# Reading a Binder Interface: Swaps Against a TIM Barrel Domain

How does a small protein grip a surface that is oily in one place and charged in the next? The target is a xylose isomerase-like TIM barrel domain-containing protein from an Acidobacteriota bacterium, and the sequence used may be one domain of it. Its site offers nonpolar helix residues (A117, V118, V121, L125, L132), a strand (A103, T104, I105) whose backbone can pair with a binder strand, and charged groups (K100, E106, E108, D110, R122, R129). A binder must match each region with suitable chemistry.

Everything here, structures and binding outcomes alike, is computed; nothing was measured in the laboratory.

Target sequence: MKRKIYAAYHTHTQGSMTAFDQAFALSRGNMANVDFGHYVAAGNIGGSPMQFLQKYHDRIASFHLKDRTTAEHCALNLPWGTGETPIKEILQLVKKNKWKIPATIELEYDIPEGSDAVKEVRNCLEYCRRALTGKSTTTESRQA

Starting minibinder, 79 residues: MKFLILSSKEDDDDDDDDEKKKEMKRAMKLLEKILGIDIGNVKGPGKAFLIGLDDEALEEAKEKLKKKFPNVSVEIVDI

Here is the predicted structure of the unmutated complex.
Amino acid sequence: MKRKIYAAYHTHTQGSMTAFDQAFALSRGNMANVDFGHYVAAGNIGGSPMQFLQKYHDRIASFHLKDRTTAEHCALNLPWGTGETPIKEILQLVKKNKWKIPATIELEYDIPEGSDAVKEVRNCLEYCRRALTGKSTTTESRQA
Amino acid sequence: MKFLILSSKEDDDDDDDDEKKKEMKRAMKLLEKILGIDIGNVKGPGKAFLIGLDDEALEEAKEKLKKKFPNVSVEIVDI
């Protein structure tokens, strides 16, 4: 009987569509800990976070959320909703498919004046709540 | 579908980062053990988890975490 082995390659620089393929081939117990903000900051190499999630959802041990921009846009950490990481879409896909994948909020953007870390984590939680209670509707032309 | 959310309580988050970080890390470790999952290393002040897992397992985790980690807020959200 083989032990479960997690390859926690939070690395950072390994945010690509194929970054885990060798580890996955070595053992069924190797799983990904994916930070989708880092994935975006690395440049969405080989595919989008949505494509990664759709293809590898059963190999993801957990994922982390932060809203980042691509390397070409300075790889910023931004208040959620203002970056280039598809956080809402990720959460909605997980809910739609009822996948059992733990998600973690990471608060790494600069805290706005008049706020604090607890308030900002609560803002991130509310962002998630809205994404998970709202419909995944693109026809609504969400205003801009 | 239910999600378990961990966060730091508001009144203690400002100046005592080391103790809050240790308590949160221990809470995450217990959560991992109860649910049989791997969350990995998490950075930053104040944290939360969204977990769409078994309702009974989430309720058990909530009760154990609340009892053991008084400075960690534990909520279950039904969505």
């Amino acid at each position: 009987m083989k032990r479960k082995i997690y390859a926690a390659y939070h690395t950072h620089t390994q945010g690509s569509m194929t970054a885990f393929d060798q580890a996955f081939a070595l053992s069924r117990g190797n799983m990904a800990n994916v930070d989708f903000g880092h994935y975006v900051a690395a440049g969405n190499i080989g595919g989008s976070p949505m494509q990664f999630l759709q293809k590898y959802h059963d190999r993801i041990a957990s994922f982390h959320l932060k809203d980042r921009t691509t390397a070409e846009h300075c790889a910023l950490n931004l208040p959620w909703g203002t970056g280039e990481t598809p956080i809402k879409e990720i959460l909605q896909l997980v809910k739609k498919n009822k996948w059992k994948i733990p998600a973690t909020i990471e608060l790494e953007y600069d805290i706005p004046e008049g706020s604090d870390a607890v308030k900002e984590v609560r803002n991130c939680l509310e962002y998630c709540r809205r994404a998970l209670t709202g419909k995944s509707t693109t026809t609504e032309s969400r205003q801009a | 579908m239910k999600f378990l959310i961990l966060s730091s309580k508001e009144d203690d988050d400002d100046d005592d980062d080391d103790e809050k970080k240790k308590e949160m890390k221990r809470a995450m470790k217990l959560l991992e053990k109860i649910l049989g999952i791997d969350i990995g290393n998490v950075k930053g002040p104040g944290k939360a988890f969204l977990i769409g897992l078994d309702d009974e397992a989430l309720e058990e985790a909530k009760e154990k975490l609340k009892k053991k980690f008084p400075n960690v807020s534990v909520e279950i959200v039904d969505i």

In the starting model, the binder's strand 2 pairs with the target strand through A48 and L50, while F3 and I5 on strand 1 pack on the target's L132 and L125. This design is the first current lead.

## P45V + L53V

Loop residue P45 packs on the target's A117. L53, on strand 2, has no steady target contact. Does trimming both to valine change predicted binding?

Result: The pair is predicted to be tolerated, with binding about the same, so the current lead stays as it was. V45 only grazes A117, and V53 still has no steady contact. Little was at stake at either position, which probably explains the small effect.

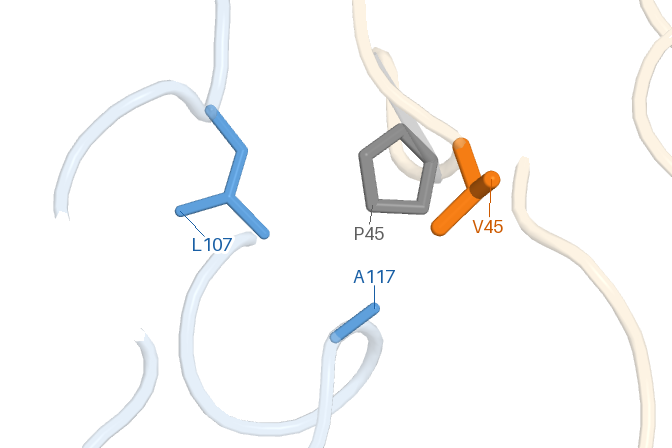
Close-up of P45V, with the old side chain in gray, the new one in orange and the target's L107 and A117 in blue. Here and below, any dashes link polar atoms that lie close in one sampled model; the text goes by what most predictions agree on, which may be fewer bonds.

## L50A

L50 sits mid-strand 2, packing on the target's L91 and A103 and sharing a backbone hydrogen bond with A103. What happens when this large side chain shrinks to alanine?

Result: The swap is predicted to be highly advantageous and becomes the current lead. The pose shifts: A50 now pairs with and packs on the target's I105, G52 takes over the pairing with A103, and A48 packs on A117 and V118. The smaller side chain may be what lets the strand settle in this new position.

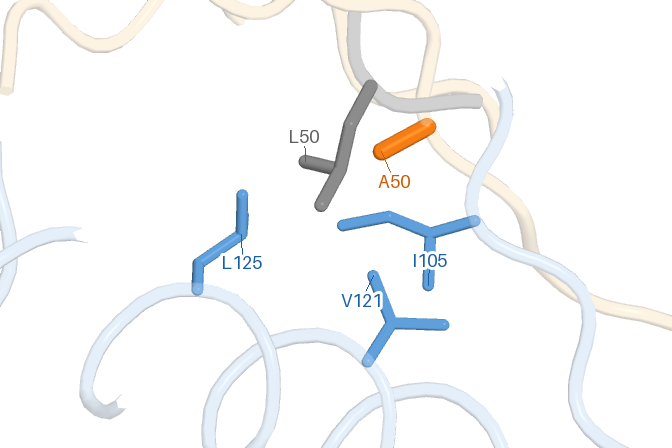
Close-up of L50A, with the old binder laid onto the new pose and the target's I105, V121 and L125 drawn.

## I39Q + L53E

Loop residue I39 makes a backbone hydrogen bond to the target's H64. In the shifted pose, L53 packs on K100 and P102. Can both positions go polar?

Result: This candidate is predicted to bind far more weakly, and the lead is kept. The model does not place either new side chain reliably, so contacts cannot explain the drop. Both swaps exchange an oily side chain for a polar one, a plausible but unproven cause.

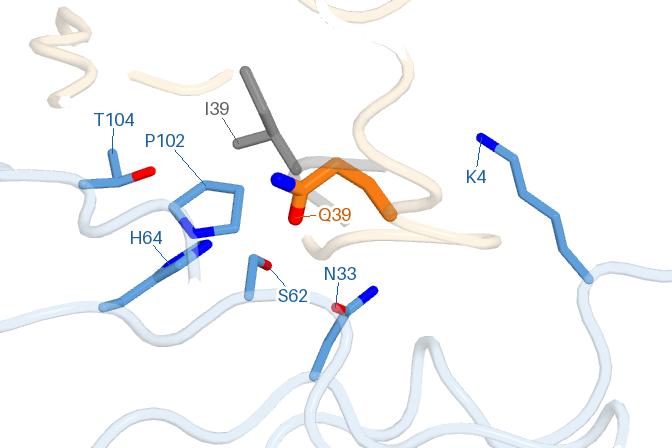
Close-up of I39Q, with the variant laid onto the earlier design's pose and the target's K4, N33, S62, H64, P102 and T104 drawn.

## I39Y

Here I39 changes alone. Its backbone bonds to the target's H64; would a large aromatic side chain suit the spot?

Result: The swap is expected to hurt badly, and the lead does not change. Y39 keeps the backbone bond to H64, but neighboring D38 loses its own backbone bond to S62. Tyrosine's extra size is a likely reason.

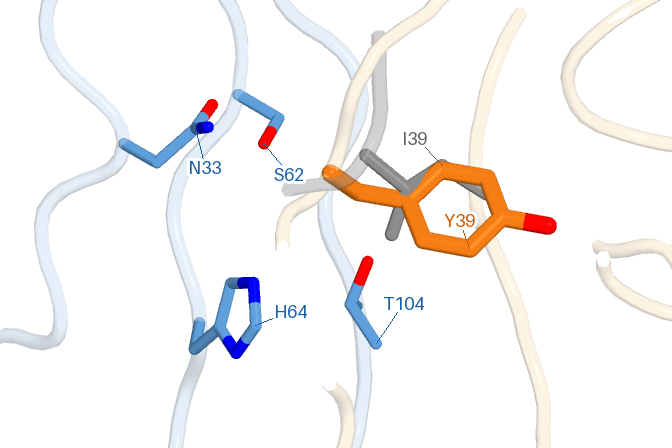
Close-up of I39Y, with the target's N33, S62, H64 and T104 drawn.

## I51N

I51, on strand 2, packs on the target's T104. Is a polar asparagine an acceptable replacement?

Result: It is predicted to be severely damaging, and I51 stays. N51 has no steady target contact and the pose shifts. The loop residues V42 and P45 gain contacts, but A48 loses A117 and V118, and A50 loses its backbone bond to I105. Asparagine probably cannot replace isoleucine's nonpolar packing.

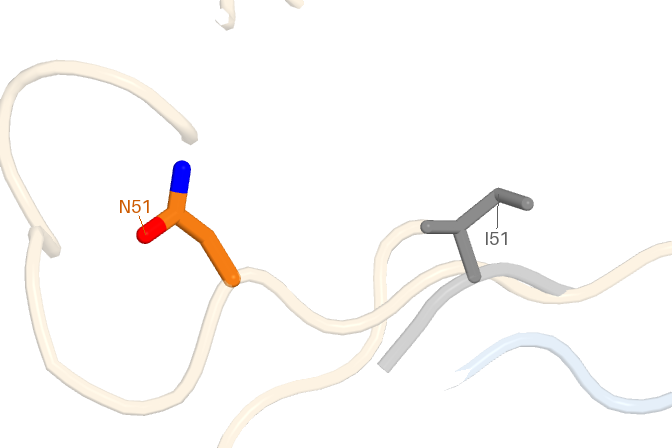
Close-up of I51N, with the old binder laid onto the new pose; no target residue is close enough to be drawn.

## K66I + I79D

K66, on helix 2, has no steady target contact. I79, at the binder's end, packs on the target's C128, R129 and L132. Does this pair help or hurt?

Result: It is expected to hurt, by a large margin, and neither swap is kept. I66 still touches nothing steadily, while D79 merely grazes R129 and L132. Losing nonpolar contact at 79 is the likelier cause, though the two swaps were not tested apart.

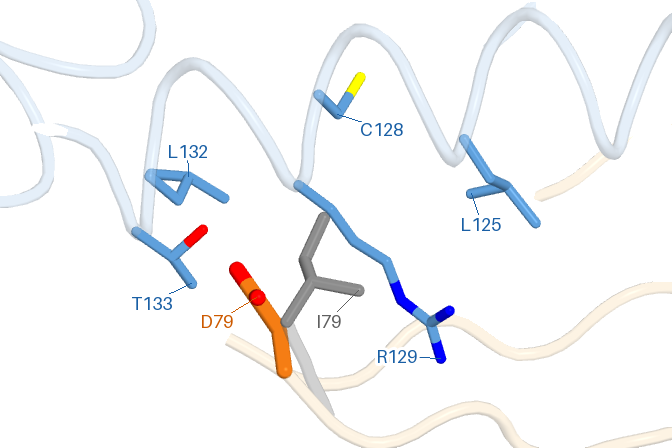
Close-up of I79D, with the target's L125, C128, R129, L132 and T133 drawn.

## G40N + A50S

Loop residue G40 lightly touches the target's N33 and S62. A50 pairs with and packs on I105. Can both accept a slightly larger, polar side chain?

Result: The candidate is predicted to bind much more weakly, so G40 and A50 remain. Neither new residue is placed with confidence, and the contacts give no explanation. Added polarity may matter, but which swap does the harm is unknown.

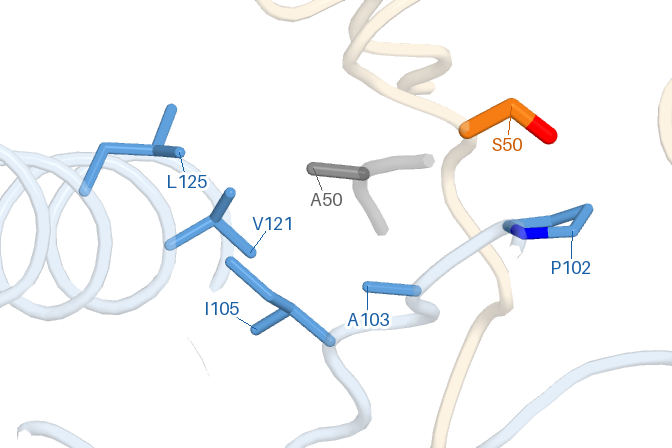
Close-up of A50S, with the variant laid onto the earlier design's pose and the target's P102, A103, I105, V121 and L125 drawn.

## A48N + F49L

Two neighbors on strand 2 change. A48 packs on the target's A117, V118 and V121; F49 makes light contact with T104, I105 and V121. How does the pair fare?

Result: It is predicted to bind more weakly, and the lead stands. N48 keeps only A117, and L49 still grazes T104 and I105. A polar asparagine suits this oily helix patch poorly, which may account for the loss, although F49L could contribute.

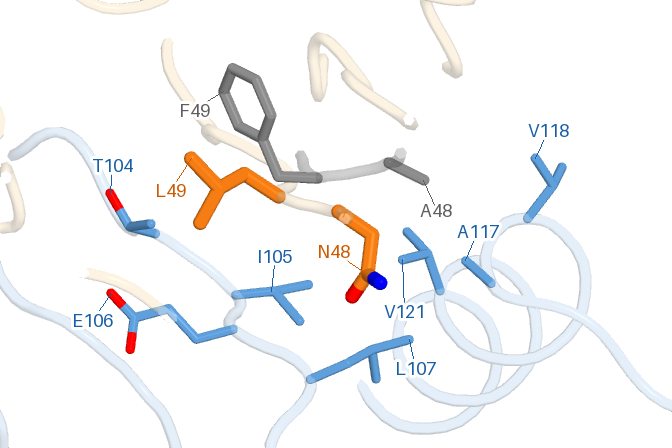
Close-up of A48N + F49L, with the target's T104, I105, E106, L107, A117, V118 and V121 drawn.

## P45K + L53Y

In the current lead, P45 has no steady target contact, and L53 packs on K100 and P102. What might a positive charge at 45 and an aromatic ring at 53 do?

Result: The pair is predicted to be advantageous, and both swaps are carried forward. K45 now packs on the target's E108, while Y53 keeps K100 and P102. Nearby, D55 gains a salt bridge with K100, and A50 packs on L125. Opposite charges at K45 and E108 offer one likely reason, but the credit cannot be divided.

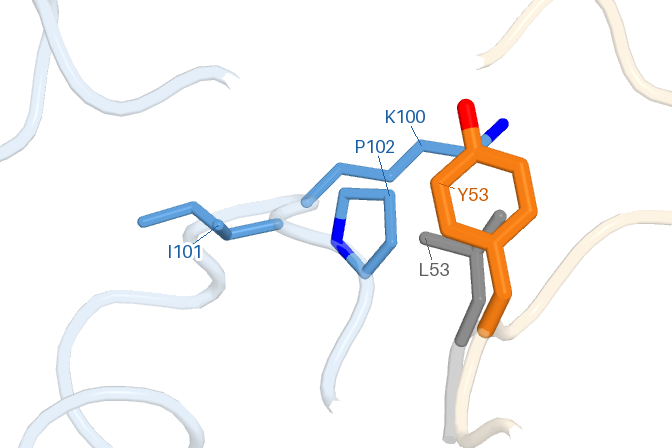
Close-up of L53Y, with the target's K100, I101 and P102 drawn.

## D38N + F49W

Loop residue D38 hydrogen-bonds to the target's N33, and its backbone bonds to S62. F49 packs on E106. Does removing a charge while enlarging an aromatic ring pay off?

Result: This candidate is predicted to bind more tightly, and both swaps join the lead. N38 and W49 keep the contacts of the residues they replace, and I5 gains packing on V121. Those contacts explain little of the gain; tryptophan's larger surface may help.

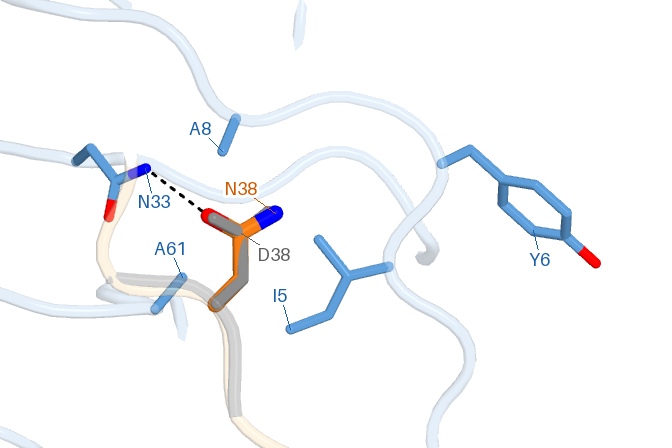
Close-up of D38N, with the target's I5, Y6, A8, N33 and A61 drawn.

## I39L + A48V

I39 offers its backbone bond to the target's H64, and A48 packs on A117 and V118. Is there room for leucine at 39 and valine at 48?

Result: Together they are expected to hurt, so neither is adopted. L39 gains a backbone bond to S62 and packing on P102, and V48 touches A117 and V121. Yet I5 loses V121, W49 loses E106, and K45 loses its hydrogen bond to the backbone of E108. Extra bulk at 48 may cost more than it brings.

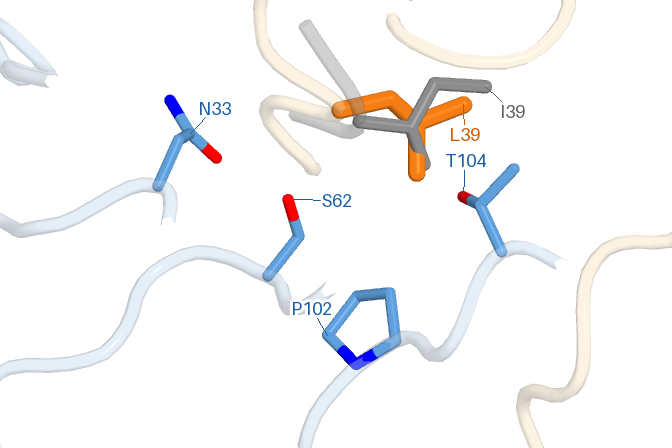
Close-up of I39L, with the target's N33, S62, P102 and T104 drawn.

## I51M + G52L

On strand 2, I51 packs on the target's T104, and G52 shares a backbone hydrogen bond with A103. Would longer side chains at both places strengthen the grip?

Result: They are predicted to be highly damaging, and the lead is unchanged. M51 reaches P102 as well as T104, and L52 keeps its backbone bond, but W49 loses E106 and A50 loses L125. The added bulk is a possible cause; the pair does not show which swap matters more.

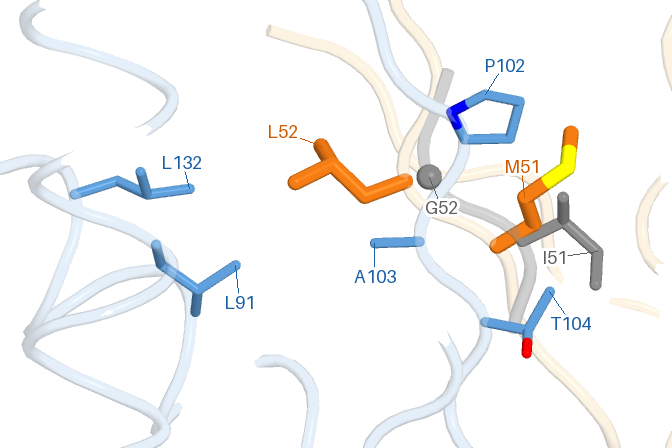
Close-up of I51M + G52L, with the target's L91, P102, A103, T104 and L132 drawn.

## I51M + D54N

I51M returns, now beside a change in the loop, where D54 barely meets the target's K100. Does this pairing fare any differently against the lead?

Result: It is predicted to bind more weakly, and the lead holds. M51 packs on P102 rather than T104, while N54 still just brushes K100. Other contacts are both gained and lost, so they do not settle the matter; methionine's greater flexibility may play a part.

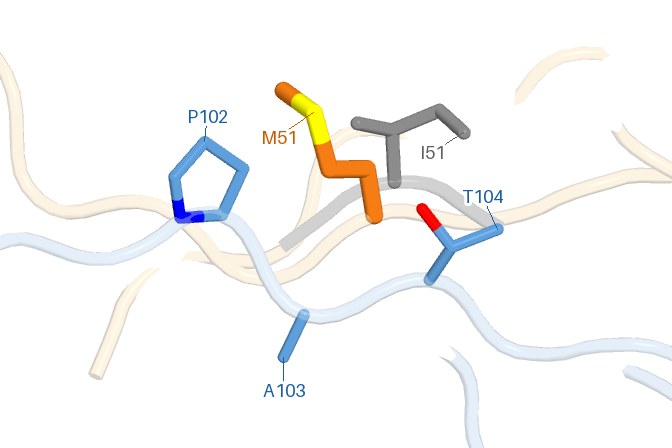
Close-up of I51M, with the target's P102, A103 and T104 drawn.

## I39L + D54N

Two swaps already seen in other pairs now meet: I39, with its backbone bond to the target's H64, and D54, close to K100. What does the combination do?

Result: Essentially nothing: it is predicted to be tolerated, and the lead is retained. L39's backbone bonds to S62 and H64, and N54 touches K100 as lightly as before. I51 loses T104, but V42 gains it. Leucine resembles isoleucine in size and oiliness, which fits the neutral outcome.

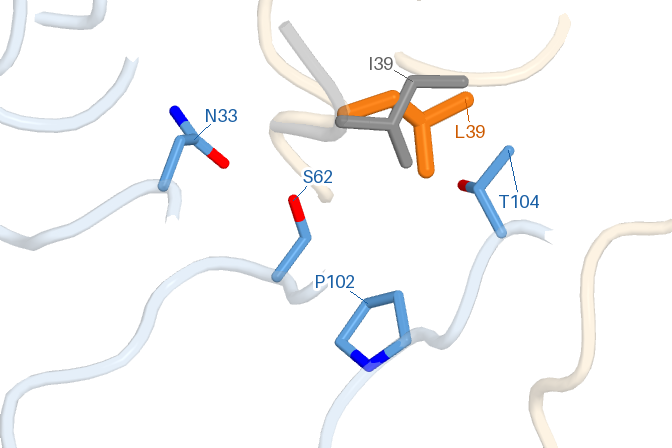
Close-up of I39L, with the target's N33, S62, P102 and T104 drawn.

## G52L + V77E

G52 pairs with the target's A103 through its backbone. V77, on strand 3, lightly touches R122 and L125. Could more bulk at 52 and a negative charge at 77 help?

Result: The pair is expected to hurt, and the lead remains. L52 keeps the pairing and packs on A103, and E77 forms salt bridges with R122 and R129. However, F3 loses I105, I5 loses V121 and I51 loses T104. The new salt bridges apparently do not repay those nonpolar losses.

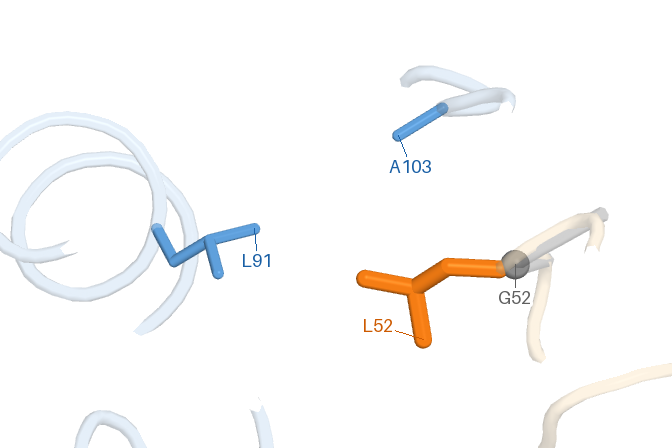
Close-up of G52L, with the target's L91 and A103 drawn.

## A48V + V77E

Now V77E accompanies A48V. A48 packs on the target's A117 and V118, and V77 grazes R122 and L125. Is this a better partnership?

Result: It is predicted to be damaging, and neither swap is kept. V48 adds V121 to its contacts, and E77 again forms salt bridges with R122 and R129. Against that, I5 loses V121, and K45 loses both its hydrogen bond to the backbone of E108 and its salt bridge with D110. Lost contacts elsewhere may outweigh the local gains.

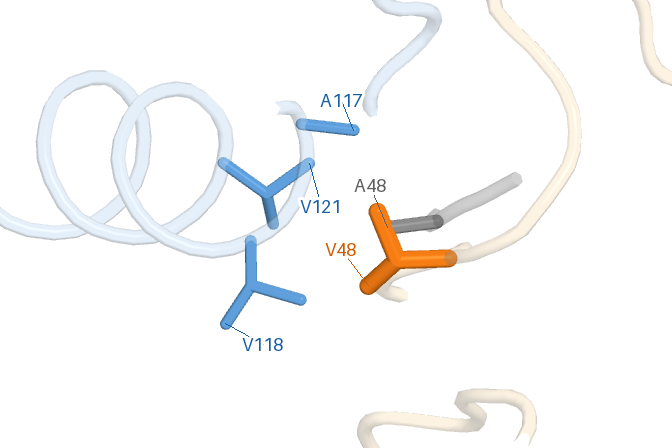
Close-up of A48V, with the target's A117, V118 and V121 drawn.

## The design that remains

The lead after D38N + F49W is the overall best. It carries L50A, P45K, L53Y, D38N and F49W, and is predicted to bind far more tightly than the starting design.

Final design: MKFLILSSKEDDDDDDDDEKKKEMKRAMKLLEKILGINIGNVKGKGKAWAIGYDDEALEEAKEKLKKKFPNVSVEIVDI

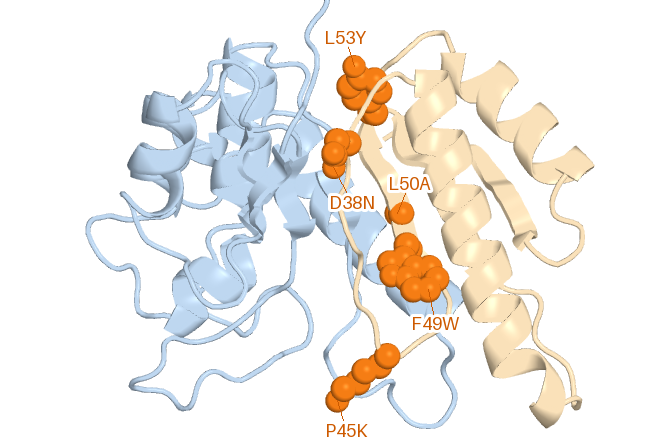
The whole final complex, with the target in pale blue, the binder in pale orange and the side chains that differ from the start as orange spheres.

## What this target wants from a binder

The predictions favor a compact, mostly nonpolar strand 2. Position 50 has the clearest lesson: alanine far outperforms leucine, and its backbone pairs with the target's I105. Alanine at 48 suits the A117 and V118 patch; asparagine and valine appear only in weaker pairs. Isoleucine at 51 is favored over asparagine, and probably over methionine. Glycine at 52 pairs with A103, and both pairs containing leucine there do worse.

Around the rim, lysine at 45 suits the acidic E108 and D110, and tyrosine at 53 packs on K100 and P102, though these two arrived together. So did asparagine at 38 and tryptophan at 49. At 39, a medium-sized aliphatic side chain is favored: tyrosine hurts, while leucine is neutral in one pair and part of a weaker one in another. F3, I5 and I79 supply oily contacts to the target's helices, and aspartate at 79 is best avoided, with the caveat that it was tested only beside K66I.

The broader caution is to avoid polar side chains in the oily center and added bulk along strand 2, and not to count on a new salt bridge to make up for lost packing elsewhere.